# Fitting a minibinder to a mixed helical surface on a STAS/SEC14 domain protein

A surface that mixes aromatic and aliphatic side chains with amides and charges poses two problems at once. A binder has to shield the oily groups from water, and it has to offer partners to any polar groups it covers along the way. The target here, a STAS/SEC14 domain-containing protein from Rhodocyclales, presents such a surface.

Target sequence: MGFTLSLSACGHFVLCRVSEDVTLDLIRQAALDATAFGDAHGTQGFLFDARGTRNVESIFRNYQFAHEELPTLGVNRAASFAVLIDPDDRSQNFLETAVQNAGFDMRLFTDPDKAAHWLVLRQPRATRMGNGV

Starting minibinder, 93 residues: SNKLKLSPKTLKLLKSIGEAIKDGIEDGVDPNEIKNAILKWAAGAFEAIAKSPNAPEIDREFSKVMADIIRKKGKTPEKAIEGFFQVYDAVFN

Modelled complex:
């Protein structure tokens, strides 16, 4: 609806293209759907491409989400989340901090190749070796 | 500012908690919700730092004071918030 899911061309992570401004309802649904998609394809790596959008939620609500809701959504604690943003986008910085403080592996990127590389390196060694490297 | 010379990790934690509370107050969030959503977790996080053998001594002592104030002065949500900022201000003001 406000996002689409696919397997990356390399097969090592889920690609979630976000097409509207980021609300907590969008984050919640995208996290649920991406987790199910990743489980179906054997990966715990996720690239959220949020370029061209902004996080429109308050600091309090982003903090509350990271600490109260995110741990309840069935997201694997071993999952890694790369969020791809525009170079001038500061709207996701607080969510990154809050999610990291809550113990999840999340990082912002402006370079799609660096994001993809980071996600591959965060995968369990067996997954990386099994994909032809 | 970092008047007590806390480590970057503890400083970032403290700042993020303070920013979240201030934003909630500005948005009219009920003090009970602020206490339940943030301060209960914050007290536990600071208690963990206070007991960490790998944390610097200033971080442990600050965190013990912060956790004690949140729990002991927090008979009401308003007092818990007030107590948090009394200690917070020692770092930033």

All structures, and all verdicts on binding, come from computed predictions and not from measurement. Each variant is made from the best design so far, called the parent, and compared with it. Substitutions are always in the binder. The first parent is the starting design, which has no reliably modelled position on the target.

## D to I at position 27, A to E at position 37

Predicted affinity worsens. Helix 1 trades an acid for a hydrocarbon and helix 2 gains an acid, but neither parent nor variant docks convincingly, so contacts cannot explain the decline.

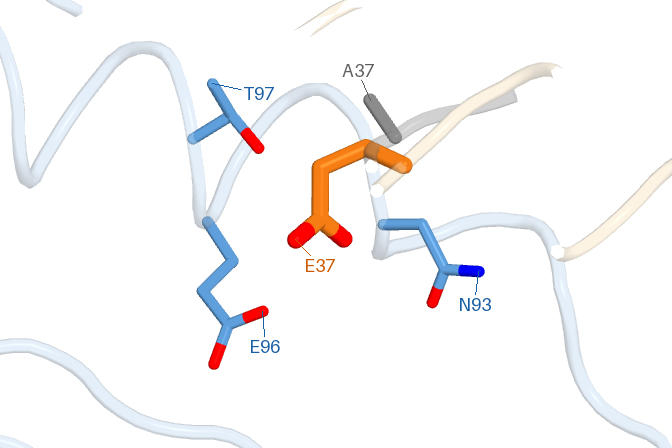
A to E at position 37 near target N93, E96 and T97, with the old binder laid onto the new pose, the old side chain gray, the new orange and the target blue. The close-ups each come from a single predicted structure, whose polar contacts are dashed; a bond that most other predictions lack is treated as absent in the text.

## K to R at position 12, E to Y at position 33

This variant is predicted to engage the target less strongly than the parent. Helix 1 keeps its positive charge while helix 2 exchanges an acid for a ring, and the placement stays uncertain.

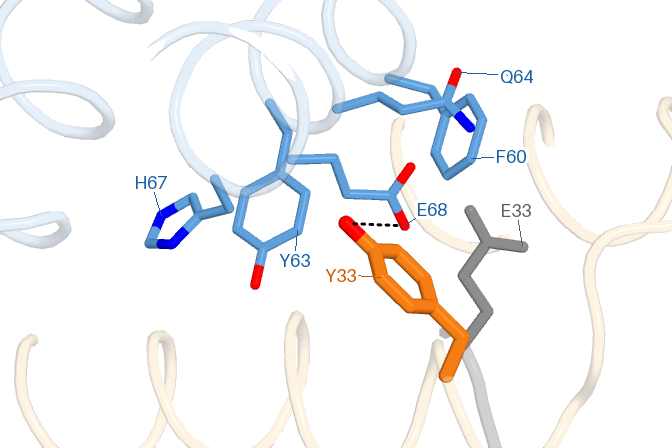
E to Y at position 33 near target F60, Y63, Q64 and E68, with the old binder overlaid on the new pose.

## E to R at position 19, I to P at position 38

The variant is modelled as a compromised binder, again without a settled pose. Proline may disrupt helix 2, though the charge reversal in helix 1 could also contribute.

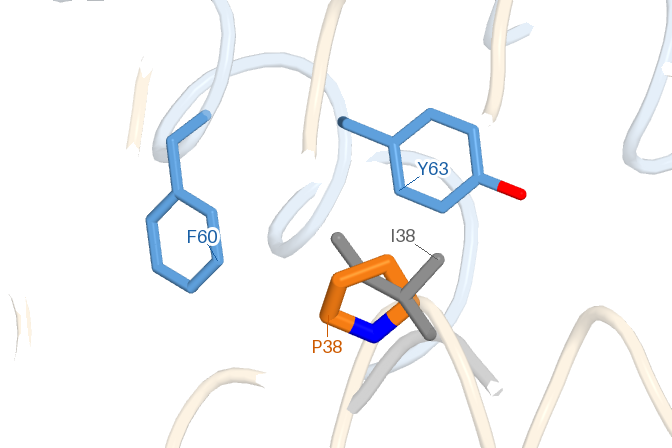
I to P at position 38 beside target F60 and Y63.

## E to D at position 33, W to K at position 41

The computed verdict is unfavorable. Helix 2 gets a shorter acid and loses a large aromatic, and no dependable interface appears.

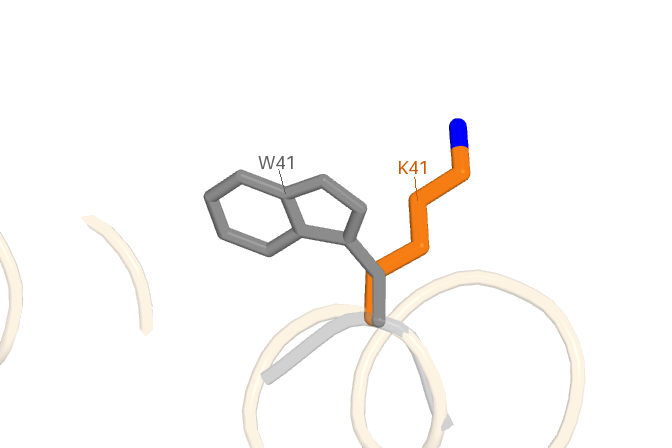
W to K at position 41, with the old binder overlaid on the new pose and no target residue close enough to draw.

## S to D at position 16, G to A at position 24, A to F at position 37

This variant is expected to bind less tightly than the parent. Three small residues in helices 1 and 2 grow, without giving the binder a definite place to sit.

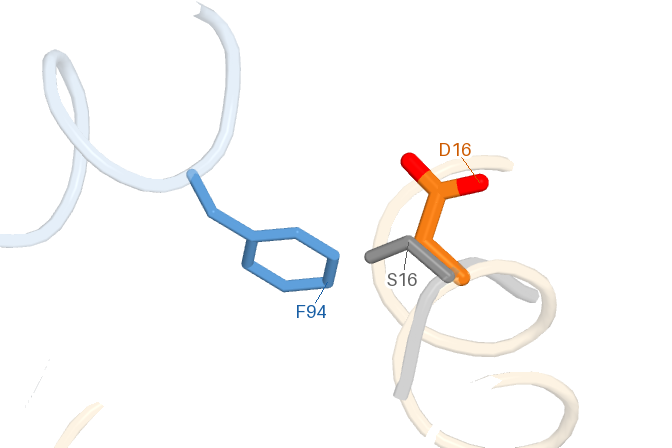
S to D at position 16 near target F94, with the old binder overlaid on the new pose.

## I to L at position 17, E to K at position 33

Modelled affinity falls. With docking still unresolved, the altered branching in helix 1 cannot be separated from the reversed charge in helix 2.

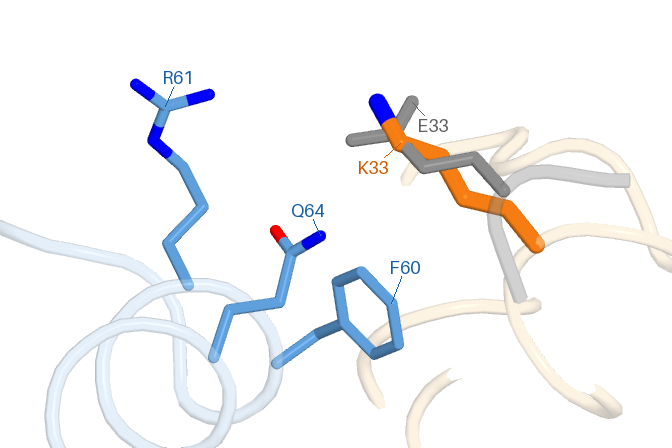
E to K at position 33 near target F60, R61 and Q64.

## D to N at position 23, D to E at position 27

The variant is predicted to engage the target more strongly and becomes the parent. A credible pose now emerges. In helix 1, N23 packs against target I59 and F60 and hydrogen bonds to their backbone, while E27 hydrogen bonds to S58 in a target loop.

Asparagine can donate hydrogen bonds and is easier to bury than aspartate, and glutamate reaches farther. Either change could explain the gain.

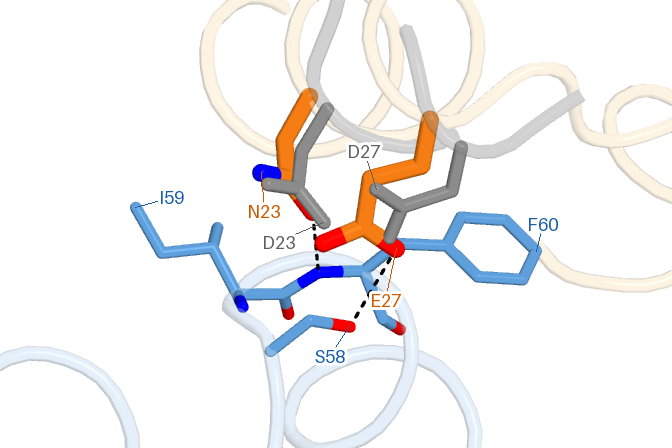
D to N at position 23 and D to E at position 27 beside target S58, I59 and F60.

## G to S at position 24, E to L at position 27

In prediction this is a severely compromised binder, and its pose becomes unreliable. Leucine cannot make the parent's hydrogen bond to target S58. Binder G24 only grazes target F60, but a side chain there may crowd the ring.

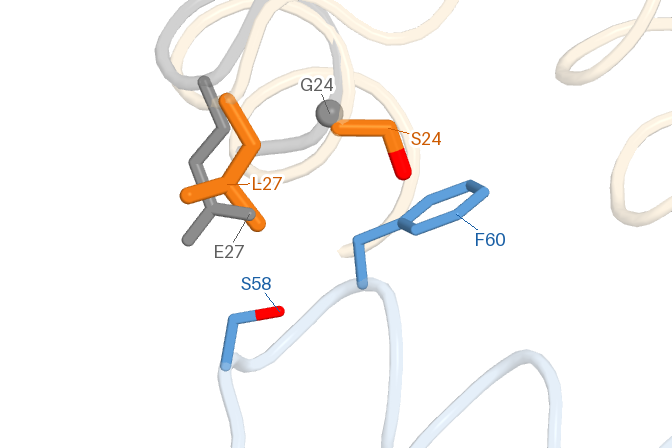
E to L at position 27 and G to S at position 24 near target S58 and F60, overlaid on the parent's pose.

## K to M at position 12, E to D at position 27

The computed verdict is strongly unfavorable, and the docking is no longer trustworthy. The parent's K12, in helix 1, lies against target T97 and hydrogen bonds to Q100. Methionine lacks its amino group, and the shorter D27 may fall short of target S58.

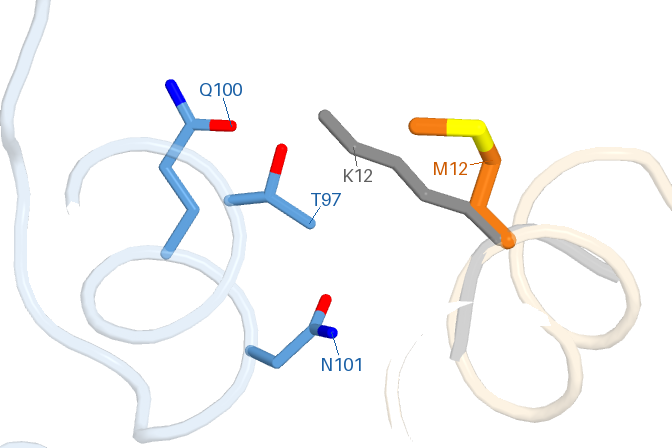
K to M at position 12 near target T97, Q100 and N101, overlaid on the parent's pose.

## L to F at position 13, E to D at position 27

This variant is expected to bind far less tightly and has no clear pose. A ring may be too bulky where binder L13 rests on target N101. D27 recurs from the previous variant, which makes it a suspect, but it is never tested alone.

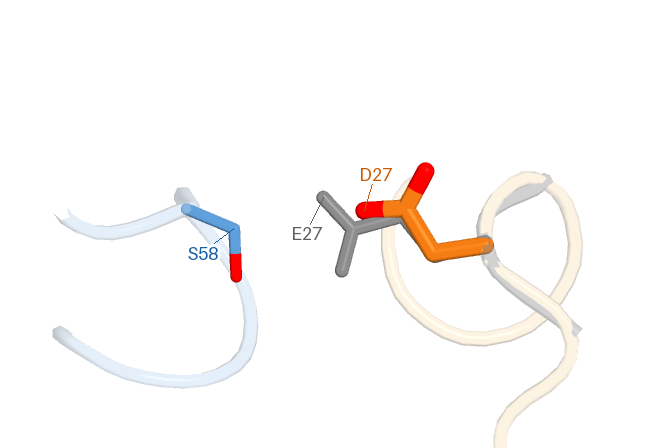
E to D at position 27 near target S58, overlaid on the parent's pose.

## E to D at position 19, N to K at position 23, W to K at position 41

Predicted affinity drops sharply, and the placement turns uncertain. The parent's E19 only brushes target I59 and F94, so the lysines are the likelier causes. One replaces the compact amide bonded to the target backbone. The other replaces the indole lying against target Y63, H67 and N101.

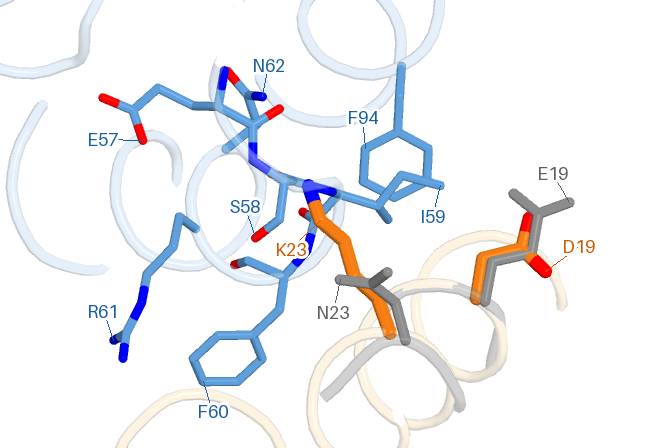
N to K at position 23 and E to D at position 19 near target I59, F60, R61 and F94, overlaid on the parent's pose.

## S to K at position 16, A to Q at position 37, I to L at position 38

The variant is modelled as engaging the target much less strongly, with no firm pose. In the parent, S16 touches target F94 and hydrogen bonds to N101, A37 meets F60 and Q64, and I38 meets F60 and Y63. Long polar chains at the two small positions plausibly hold the surfaces apart, though the reshaped residue 38 may matter too.

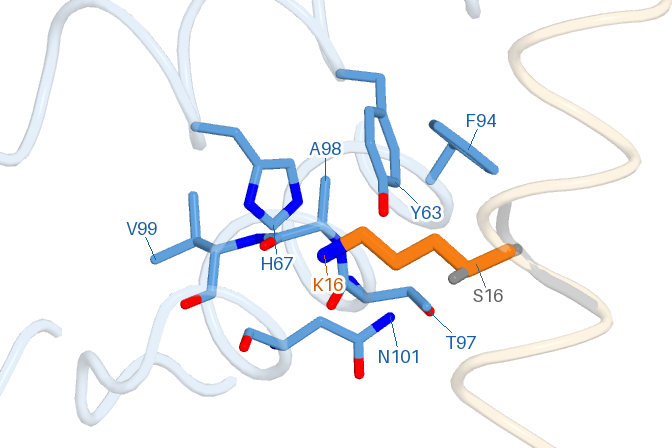
S to K at position 16 near target Y63, F94, T97 and N101, overlaid on the parent's pose.

## A to Y at position 37, W to M at position 41

The prediction is a compromised binder whose position is in doubt. Helix 2 gains a ring where alanine fits against target F60 and Q64, and loses the one that covers Y63. Aromatic bulk apparently cannot simply be moved one turn along the helix.

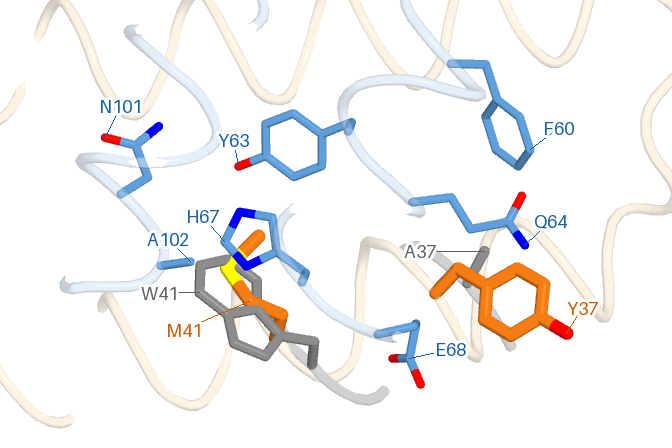
A to Y at position 37 and W to M at position 41 near target F60, Y63, Q64 and H67.

## N to E at position 32, M to F at position 66

The computed verdict is strongly favorable, and both substitutions carry forward. Neither position, in helices 2 and 3 respectively, contacts the target consistently before or after.

The interface shifts elsewhere. Binder I34 and W41 now pack against target F60, and K40 forms a salt bridge with target E68. Meanwhile binder K12 leaves T97, A37 leaves Q64, and E27 loses its bond to S58, so that bond is dispensable here. Glutamate may stabilize helix 2, or phenylalanine may adjust the binder's core, but the contacts do not identify the cause.

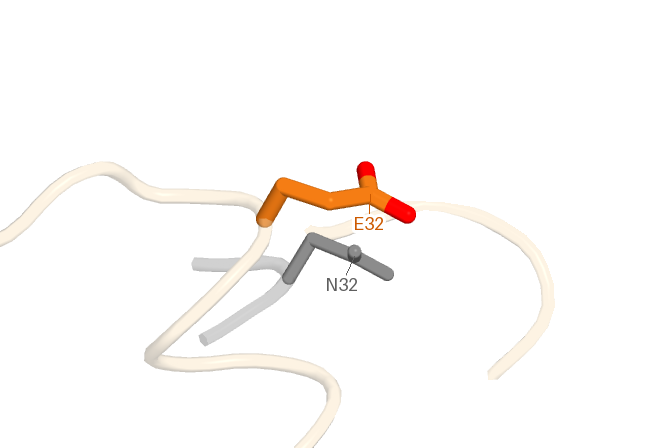
N to E at position 32, with no target residue close enough to draw.

## L to I at position 13, L to I at position 14, S to A at position 16

This variant is expected to bind more tightly and becomes the parent. All three positions lie in helix 1. Residue 16 gives up its hydrogen bond to target N101 and packs against F94, which binder A20 no longer contacts. I13 only skims N101, and residue 14 still makes no lasting target contact.

Alanine favors a helix and suits an aromatic neighbor, a reasonable explanation, although the isoleucines may share the credit.

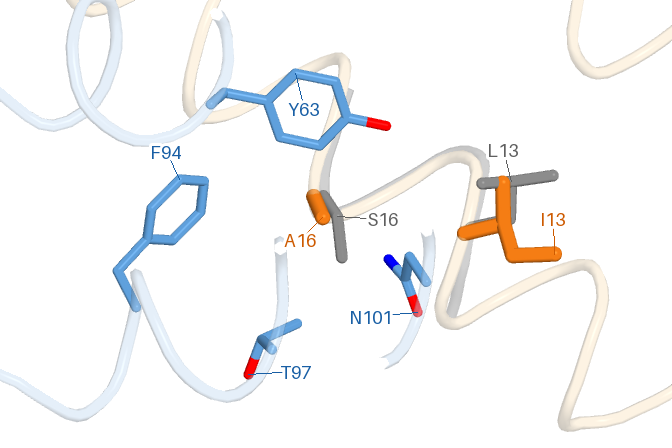
S to A at position 16 and L to I at position 13 near target Y63, F94, T97 and N101.

## I to Q at position 13, W to L at position 41

Modelled affinity worsens greatly. Q13 gains packing and a backbone hydrogen bond at target N101. However, the parent's W41 spans target F60, Y63, Q64 and E68 and hydrogen bonds to E68, whereas leucine reaches only Y63 and H67.

Binder K40 also loses its salt bridge, merely resting against E68, and E33 leaves F60. The indole's combination of a broad face and a hydrogen bond donor seems hard to replace.

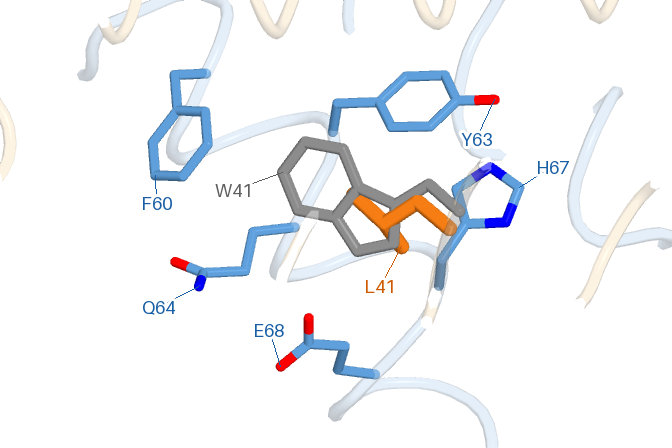
W to L at position 41 among target F60, Y63, Q64, H67 and E68.

## A to L at position 20, E to Q at position 33

The variant is predicted to engage the target far less strongly. L20 extends alanine's contact with target Y63 to I59, F60 and F94. The parent's E33 packs on F60, forms a salt bridge with R61 and hydrogen bonds to Q64, while neutral Q33 only grazes F60 and Q64.

Binder I17 loses Y63, I34 loses F60, and K12 trades its bond to Q100 for a salt bridge with target E96. Leucine may wedge the surfaces apart, and the missing charge may loosen helix 2.

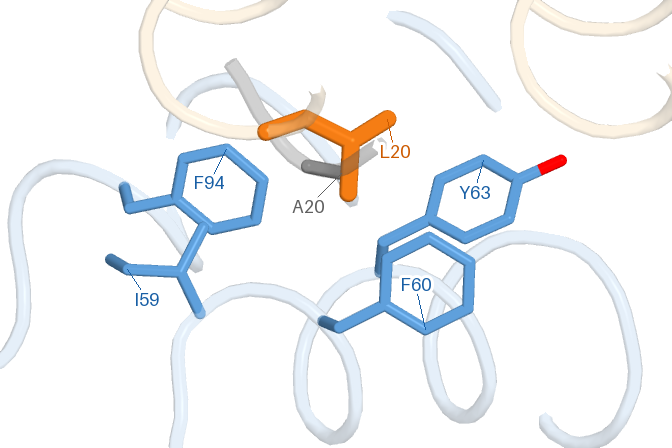
A to L at position 20 among target I59, F60, Y63 and F94.

## I to V at position 17, E to Y at position 19, E to Y at position 33

This is modelled as a badly compromised binder. The shorter V17 scarcely reaches target Y63, while Y19 gains packing on F94. Y33 keeps contact with F60 and hydrogen bonds to Q64 and E68, but cannot form the salt bridge to R61.

Binder I34 and A37 lose F60, and K40 loses its bridge to E68. New contacts, including the return of binder E27's bond to S58, do not appear to compensate.

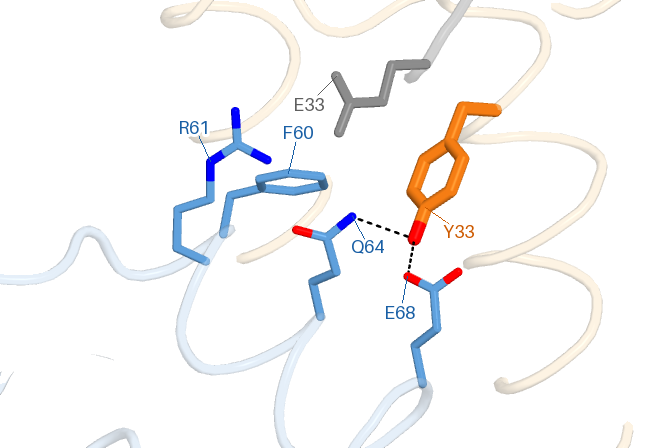
E to Y at position 33 among target F60, R61, Q64 and E68.

## I to M at position 17, G to W at position 24, K to Y at position 40

The computed verdict is strongly unfavorable, and no reliable pose remains. Tyrosine removes the charge paired with target E68, tryptophan probably crowds F60, and methionine alters the side chain resting on Y63. Their effects cannot be separated.

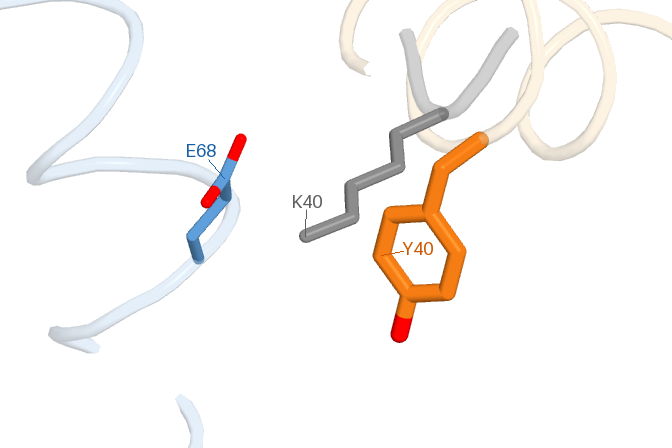
K to Y at position 40 near target E68, overlaid on the parent's pose.

## The resulting design

The best design carries I13, I14, A16, N23, E27, E32 and F66. It is predicted to bind far better than the start, with a confidently modelled interface.

Final sequence: SNKLKLSPKTLKIIKAIGEAIKNGIEEGVDPEEIKNAILKWAAGAFEAIAKSPNAPEIDREFSKVFADIIRKKGKTPEKAIEGFFQVYDAVFN

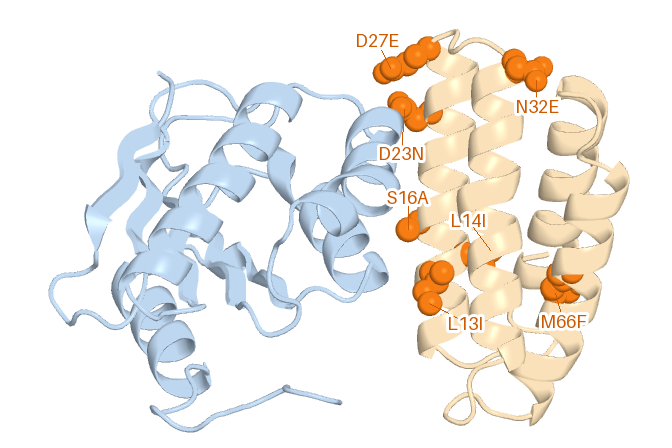
The final complex, with the target pale blue, the binder pale orange and side chains that differ from the start as orange spheres.

## What this target wants

The predictions favor close nonpolar cover of target F60, Y63 and F94. Binder V29, E33, I34, A37 and W41 gather around F60. I17, A20 and W41 cover Y63, and A16 meets F94. Tryptophan is preferred at 41, and every variant replacing it fares worse.

Around this core, the models favor an acid at binder position 33 for target R61 and Q64, and lysine at 40 for E68. They also favor a neutral amide at 23 for I59 and the F60 backbone, and a donor at 12 for Q100. E32 and F66 are worth keeping together despite their lack of steady target contact.

The predictions argue against enlarging binder positions 16, 20, 24 and 37, or giving up either salt bridge for extra packing. Because every variant combines substitutions, these preferences remain inferences from recurring patterns.